# Editing a nanobody against a DUF1801 protein

The target was a DUF1801 domain-containing protein from Dethiobacter alkaliphilus: MSKFETIDEYTQALDGWKLEAARKLDQLVLEVAPEAQRVMKWKQPTYEDHGLLCYFVAFKNHINFGFFRGTEIEDPNGLLEGSGDKMRHVKIKSTDDINDALKQLIAFALELNRNNNS

The starting binder was this nanobody (VHH): QVQLVESGGGLVQAGGSLRLSCGASGTDLSNYYLGWYRQASGKQRELVASIFTSGVIVYADSVKGRFTISRDNAKNTVYLQMNSLKPEDTAVYYCKAQRPSRRIRPAYWGQGTQVTVSS

Backbone model:
């Protein structure tokens, strides 16, 4: 039914820089949120820690790394894009976009979940 | 009114250590996200370390293993212990405090303290 059952299966189907980037994104999320559940939801890699945290989805020329509560997190570097009521994403165009600024956004998202649901 | 004041900067030789302090007046830091940022001449201000109310701590990759952020709520102070300093750590260091909120709230920043690491 689903094309991929695990984040690892999804990631392994990517190639080139996107495979490297997906592995780096997974590592970065777990560095910040080591207790996060890694699940496939909506056919995309999804991370949960005290609620829905973040996700990524690969496209032809980029990866969107998204935050379910993106409108509530501080964005000091102006990385967040999108127009929805709650969700925002960062457009990843190379592994260089996976950096300390992105790490900080993940940490802000985790803080929201853990303080709001404690 | 809330004020943050950094101290502990100075000139140090490479390999040396410094401890930065940031004291607060006008508020109780215990419920704040706290962080240290730095800005080298001609560069953007960048994250060094953050400590969250949930207990999450984040370090920039360039300082991980050498720097330690901590807070002492009884003294209303956040610290940055900087070990194994390198010339590339030379910058003005700023502390930041922000309350976690469903709405984004303004951050408070200190005035900055200069750290200069000579070779």
């Amino acid at each position: 039914m689903s094309k991929f059952e695990t984040i690892d299966e999804y990631t392994q189907a990517l190639d080139g820089w996107k495979l490297e980037a997906a592995r780096k994104l997974d590592q970065l999320v777990l560095e910040v949120a080591p207790e996060a559940q890694r699940v496939m939801k909506w056919k995309q890699p999804t991370y949960e820690d005290h609620g829905l945290l973040c996700y990524f989805v690969a496209f032809k020329n980029h990866i969107n790394f998204g935050f379910f509560r993106g409108t509530e997190i501080e964005d000091p570097n102006g990385l967040l894009e999108g127009s929805g009521d709650k969700m925002r994403h960062v457009k990843i165009k190379s592994t260089d976009d996976i950096n300390d600024a992105l790490k900080q956004l993940i940490a802000f998202a985790l803080e929201l979940n853990r303080n709001n649901n404690s | 009114q809330v004020q943050l004041v950094e101290s502990g900067g100075g000139l140090v030789q490479a390999g040396g250590s410094l401890r930065l302090s940031c004291g607060a007046s006008g508020t109780d830091l215990s419920n704040y996200y706290l962080g240290w940022y730095r800005q080298a001449s001609g560069k953007q201000r960048e994250l060094v370390a953050s400590i969250f109310t949930s207990g999450v701590i984040v370090y920039a990759d360039s300082v991980k293993g050498r720097f330690t952020i901590s807070r002492d709520n009884a003294k209303n102070t956040v610290y940055l212990q900087m070990n194994s300093l390198k010339p590339e750590d030379t910058a003005v260091y700023y502390c930041k405090a922000q309350r976690p909120s469903r709405r984004i709230r303004p951050a408070y920043w200190g005035q900055g303290t200069q750290v200069t690491v000579s070779s």

The site centred on a helical stretch of the target, where hydrophobic A107, F108 and L112 lay among polar D100, K103, Q104, E111, R114 and N115. Target R69, E72, E74 and P76 formed a neighbouring, mostly loop patch. At the start, the binder's CDR2 met the helix, Y33 of CDR1 rested against target F108, and CDR3 reached target E74 and N116.

Numbering is sequential along each chain and follows no antibody scheme. Nothing was measured in a lab; all structures and effects on binding were computed.

## 1. Y59K

The CDR2 edit Y59K was predicted to impair binding severely. Binder Y59 had made a backbone hydrogen bond to target K103, and with lysine there the nanobody could not be placed reliably.

A backbone bond does not require tyrosine, so the cause was probably indirect. The ring may have helped hold this part of CDR2 in position, and a positive charge near target K103 may have added to the cost. The starting design remained the parent sequence.

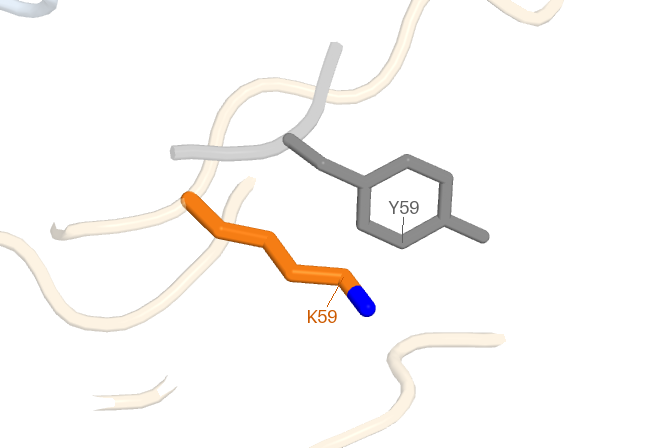
Binder edit Y59K, with the old side chain gray and the new one orange; target residues, blue in these close-ups, are too distant to appear here. The close-ups each come from a single predicted structure, whose polar contacts are dashed; the text goes by what most predictions agree on, which may be fewer bonds.

## 2. K96H + R102Y

Together, K96H + R102Y in CDR3 left predicted binding about the same. Binder K96 had formed a salt bridge with target E74, while binder R102 had hydrogen-bonded to target N116 and sat near the like-charged target R69. Neither replacement kept a steady contact.

The pose shifted, and binder Y33 gained packing against target E111. That gain and the relief of charge repulsion may have offset the lost polar bonds. Neither edit was kept.

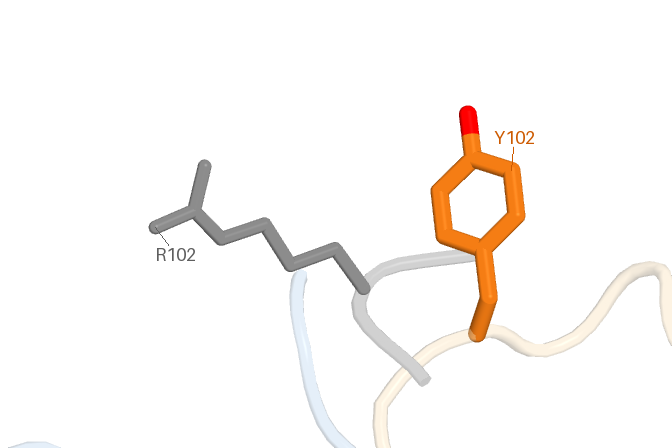
Binder edit R102Y, with the old binder overlaid on the new pose and no target residue near enough to draw.

## 3. S54G + Y59A

S54G + Y59A, both in CDR2, was predicted to impair binding greatly. Binder S54 had only grazed target E111 and R114, and binder Y59 had its backbone bond to target K103. The variant gave no trustworthy pose and was dropped.

Glycine loosens a backbone and alanine removes the aromatic ring, so either could have unsettled CDR2. The result fitted the earlier sensitivity at position 59 without isolating it.

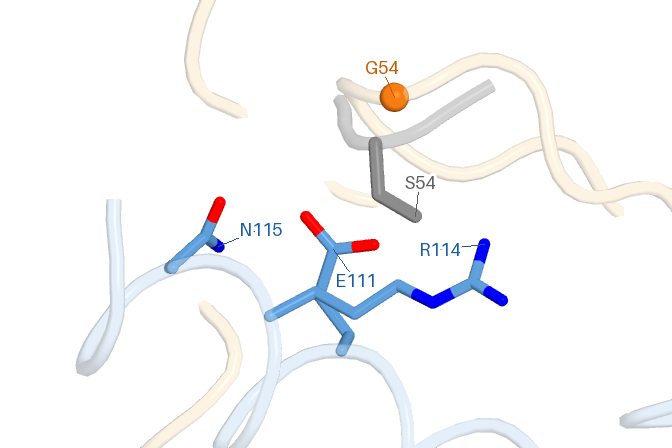
Binder edit S54G beside target E111, R114 and N115.

## 4. S101G

Binding was predicted to be impaired by S101G. This CDR3 serine had made only glancing contact with target L112, yet the variant had no well-defined position on the target.

So slight a contact does not explain the loss. Added flexibility in CDR3 is one possible cause. The parent sequence kept its serine.

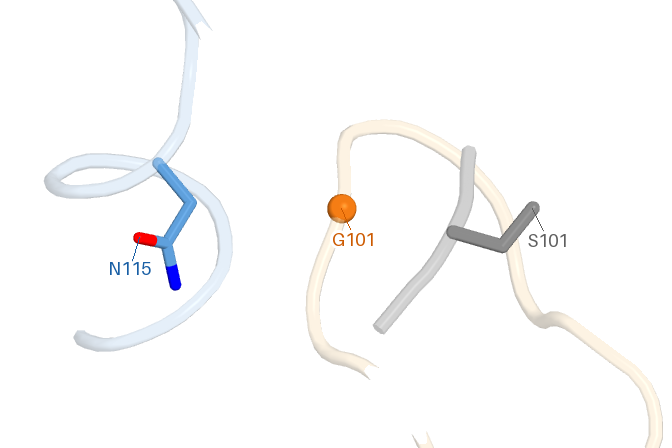
Binder edit S101G with target N115.

## 5. R102Q

On its own, R102Q in CDR3 was predicted to impair binding. It removed the positive charge near target R69, but also the arginine that had bonded to target N116, and no dependable pose emerged.

Blaming the lost bond is tempting, but variant 2 had also lost it, alongside a second edit, at no net cost. The contacts left this difference unexplained, and binder R102 stayed.

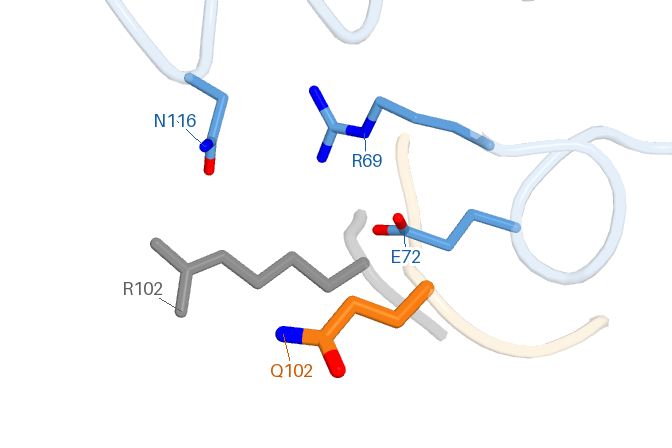
Binder edit R102Q, overlaid on the earlier design's pose, with target R69, E72 and N116.

## 6. Y33G + Q98Y

Y33G + Q98Y was predicted to improve binding. In CDR1, Y33 had hydrogen-bonded to target Q104 and lain against target F108, whereas glycine merely brushed target E111. In CDR3, Q98 had hardly reached target E74, but the new tyrosine settled against target F108.

In effect, the job of covering that phenylalanine passed from CDR1 to CDR3. The pose also shifted: binder V56 met target V32, binder I57 gained a backbone hydrogen bond to target K103, and binder P100 came against target L112. Relocating the bulky ring may have let the nanobody seat better, though neither edit was tested alone. This variant became the parent sequence.

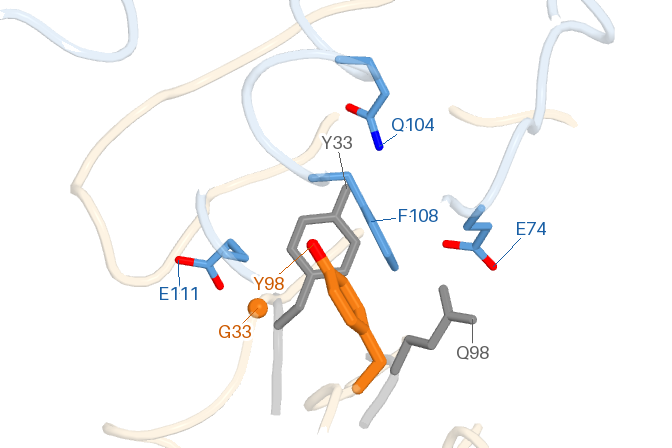
Binder edits Y33G + Q98Y among target E74, Q104, F108 and E111.

## 7. F52Y + Y98N

The pair F52Y + Y98N was predicted to impair binding sharply. In CDR2, F52 had nestled among target Q104, A107, F108 and E111, while Y98 of CDR3 also leaned on target F108. No reliable complex was obtained after the edits.

The added hydroxyl at 52 may have lacked room, and small, polar asparagine is a poor substitute for a ring against phenylalanine. Either could have been responsible, and both were discarded.

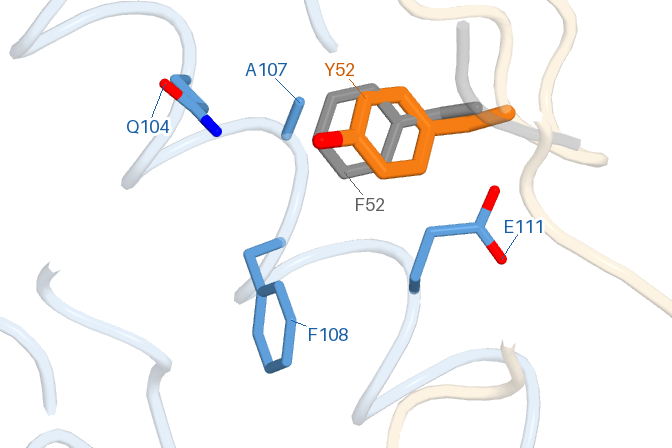
Binder edit F52Y with target Q104, A107, F108 and E111.

## 8. G33V + S50I

With G33V + S50I, predicted binding was heavily impaired. Binder G33 had scarcely contacted target E111, and S50 in CDR2 had hydrogen-bonded to target Q104. The variant's placement was too uncertain to read new contacts.

Isoleucine cannot make serine's side-chain hydrogen bond, and both edits put branched bulk where small residues had been. Lost bonding and crowding were both plausible causes. The parent sequence was unchanged.

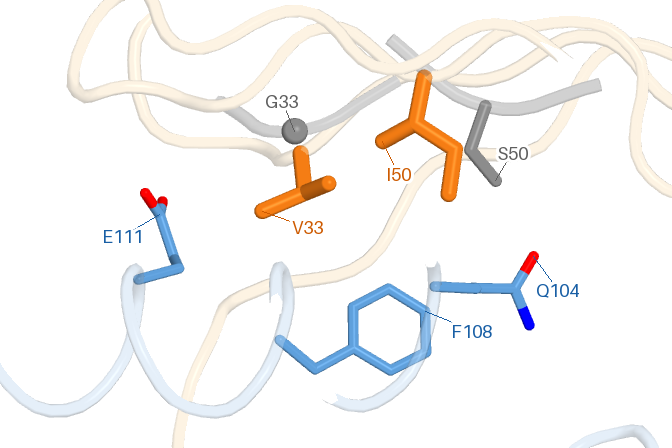
Binder edits G33V + S50I near target Q104, F108 and E111.

## 9. T53M + S54G

T53M + S54G in CDR2 was predicted to impair binding. Methionine kept the backbone bond and packing with target E111 and reached target N115, but lost threonine's side-chain hydrogen bond to E111. Binder G54 added a backbone bond to the same glutamate.

Elsewhere, binder S50 lost its bond to target Q104, framework L47 left target P76, and binder R102 moved near the positive target R69. The new contacts apparently did not make up for these changes, and the edits were not retained.

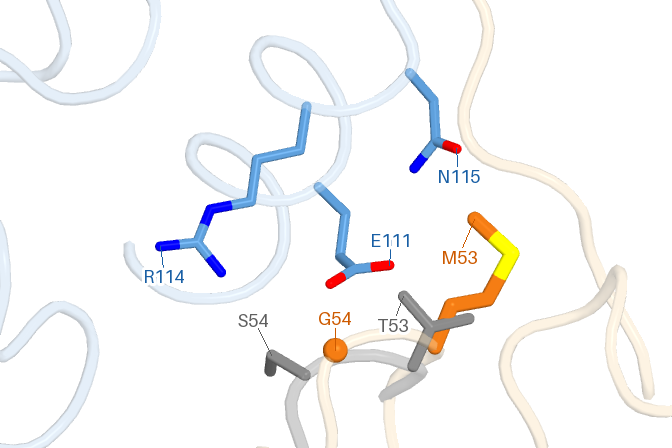
Binder edits T53M + S54G with target E111, R114 and N115.

## 10. S54N + Y59L

The prediction for S54N + Y59L was greatly impaired binding. In the parent sequence, these CDR2 residues had only skimmed the target, S54 at target R114 and Y59 at target D100. The variant found no convincing pose and was set aside.

Such faint contacts did not account for the result. Position 59 had again lost its ring, which suggested a structural role, although S54N could also have contributed.

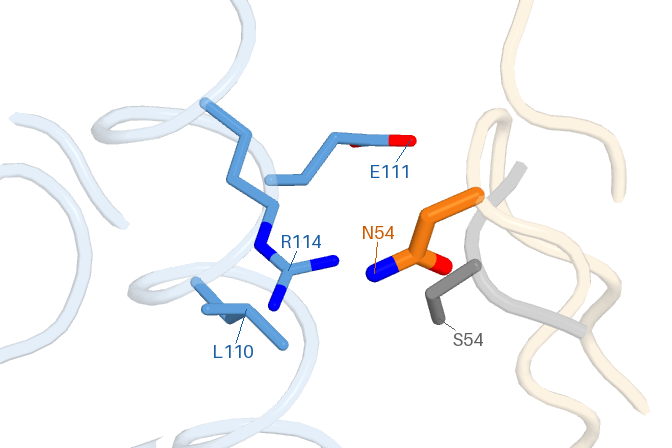
Binder edit S54N beside target L110, E111 and R114.

## 11. P100F

P100F in CDR3 was predicted to improve binding. Proline had rested on target F108 and L112. Phenylalanine kept those contacts and extended to target E111 and N115.

As a single edit, it could be credited directly. The likely reason was that a broad ring covered more of the helix's hydrophobic face, along with the carbon portions of nearby polar side chains. It was carried forward.

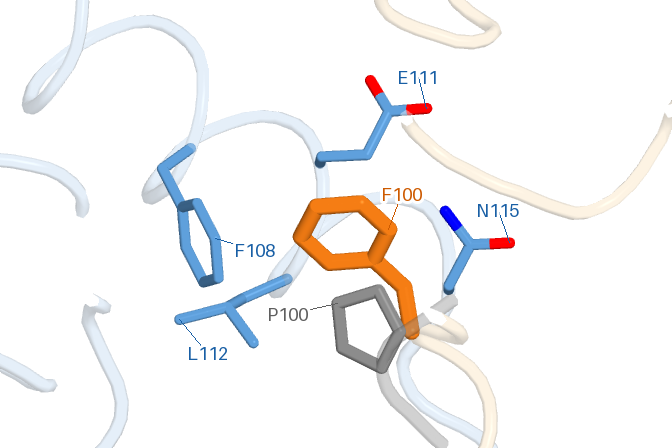
Binder edit P100F with target F108, E111, L112 and N115.

## 12. S54R + V58T

The CDR2 edits S54R + V58T were predicted to improve binding. By now, binder S54 made both backbone and side-chain hydrogen bonds to target E111. Arginine kept the backbone bond and lay along target E111 and R114, despite sharing the latter's charge. Threonine at 58, similar in shape to valine, preserved the packing against target D100, K103 and Q104.

Binder Y37 also gained contact with target P76, and binder Y59 formed a backbone bond to target D100, while binder S50 lost its bond to target Q104. Arginine's reach or threonine's fit to polar surroundings may have helped. Both edits entered the parent sequence.

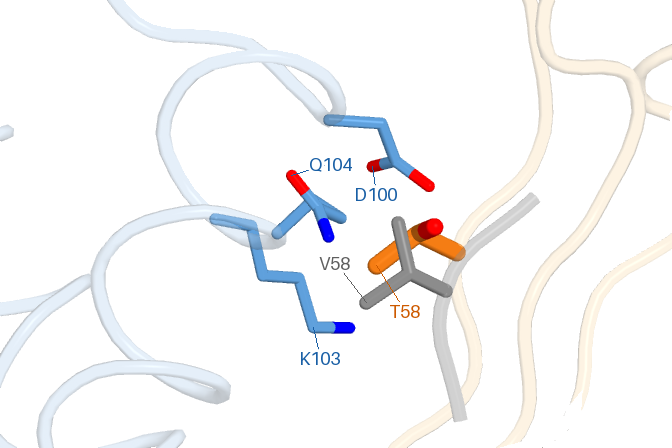
Binder edit V58T with target D100, K103 and Q104.

## 13. F52Y + F100S

F52Y + F100S was predicted to impair binding drastically. Binder F52 had covered target Q104, A107, F108 and E111, and binder F100 had continued that coverage to target L112 and N115. The variant could not be positioned with confidence and was not kept.

Serine presumably gave up much of the hydrophobic packing at 100. F52Y had now appeared in two large predicted losses, but each time alongside the removal of another ring, so its own effect remained unknown.

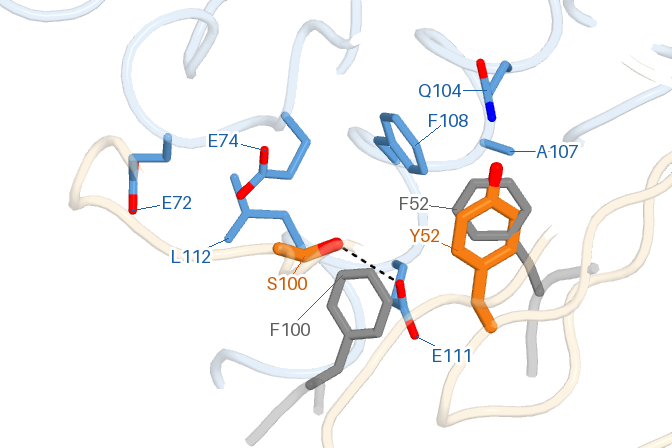
Binder edits F52Y + F100S with target residues including Q104, A107, F108, E111 and L112.

## 14. G33L + I57T

Binding was predicted to improve with G33L + I57T. Glycine in CDR1 had no lasting target contact, whereas leucine reached target F108. In CDR2, threonine preserved isoleucine's backbone bond to target K103.

Binder S50 regained its hydrogen bond to target Q104, and binder T58 formed one too. In exchange, binder Y37 left target P76, and binder T53 lost its backbone bond and packing with target E111. Leucine plausibly filled space beside the target's phenylalanine, but the gain belonged to the pair, and both were carried forward.

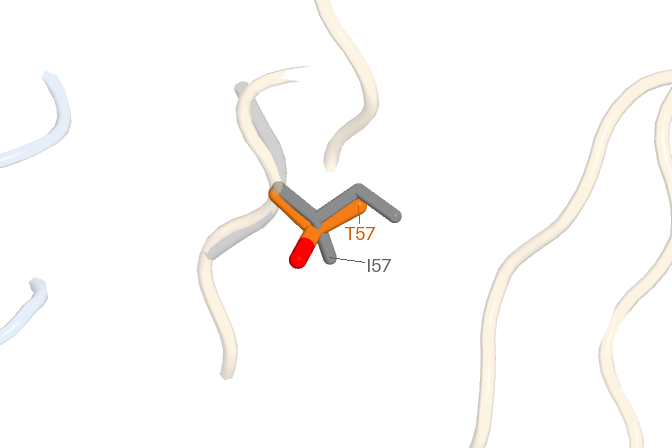
Binder edit I57T, with no target residue close enough to be shown.

## 15. Y59H

Y59H made no appreciable difference to predicted binding. Histidine kept the backbone hydrogen bond from this CDR2 position to target D100.

Unlike lysine, alanine and leucine, histidine retains a flat aromatic ring, which may explain the tolerance. Those earlier edits were made in different parent sequences, however, so the comparison was loose. Binder Y59 was retained.

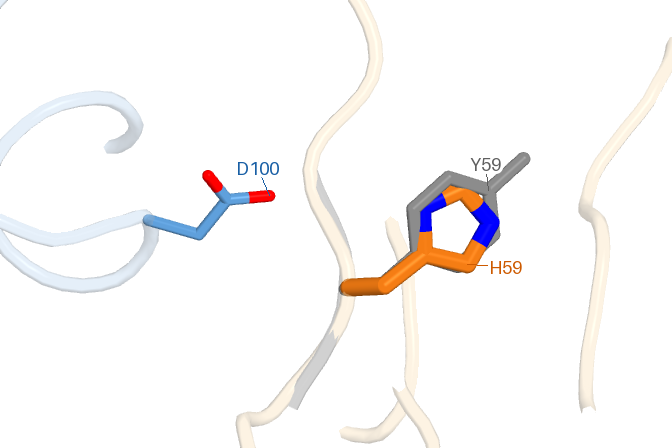
Binder edit Y59H beside target D100.

## 16. L33D + F52I

L33D + F52I was predicted to impair binding by a wide margin. Binder L33 and F52 had both pressed against target F108, with F52 also contacting target Q104, A107 and E111. No credible pose remained.

Aspartate would bring a negative charge to a hydrophobic patch near target E111, and isoleucine lacks phenylalanine's flat face. Their effects could not be separated, and neither edit was kept.

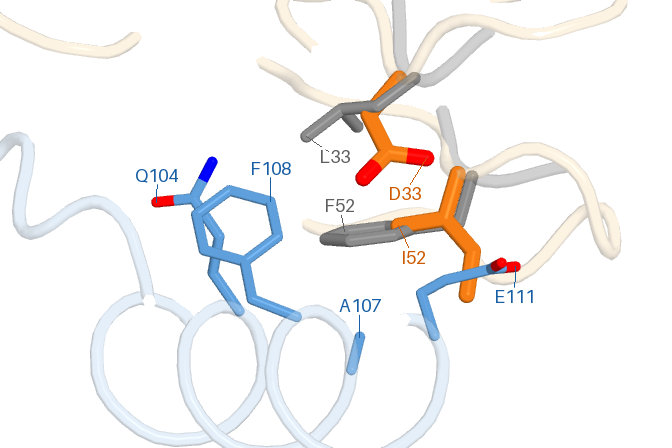
Binder edits L33D + F52I with target Q104, A107, F108 and E111.

## The resulting design

Variant 14 was the best overall, with a confidently modelled interface and far better predicted binding than the start. It carried Y33L + S54R + I57T + V58T + Q98Y + P100F.

Its sequence was: QVQLVESGGGLVQAGGSLRLSCGASGTDLSNYLLGWYRQASGKQRELVASIFTRGVTTYADSVKGRFTISRDNAKNTVYLQMNSLKPEDTAVYYCKAYRFSRRIRPAYWGQGTQVTVSS

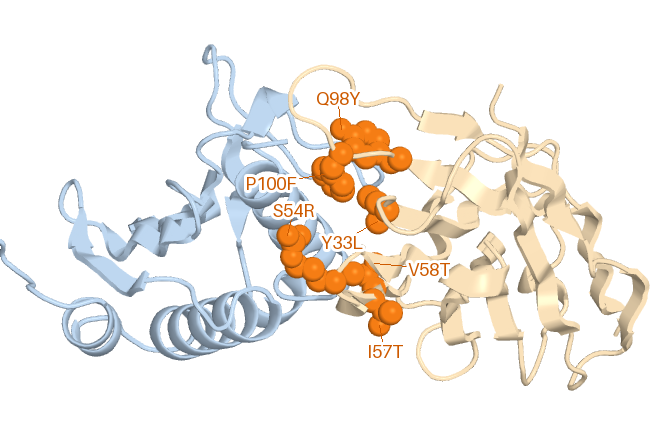
The whole final complex, with the target pale blue, the binder pale orange and side chains that differ from the start as orange spheres.

## What this target wants from a binder

The predictions favored hydrophobic cover around target F108, supplied by leucine at binder position 33 and aromatic rings at 52, 98 and 100. Phenylalanine at 100, which also covered target L112, had the most direct support.

Around that core, they favored small hydroxyl-bearing side chains, with binder S50 and T58 bonding to target Q104 and binder T53 to target E111. Binder positions 57 and 59 added backbone bonds to target K103 and D100. In the final model, basic binder residues R54, K64, K96 and R105 formed salt bridges with target E111, D100, E74 and E72, respectively, though no variant isolated the value of these bridges.

The predictions argued against non-aromatic residues at binder position 59, glycine at 101 and glutamine at 102. On the weaker evidence of paired edits, they also favored keeping binder F52, avoiding bulky hydrophobic residues at 50 and 53, and keeping charged or small polar side chains out of the cluster around target F108.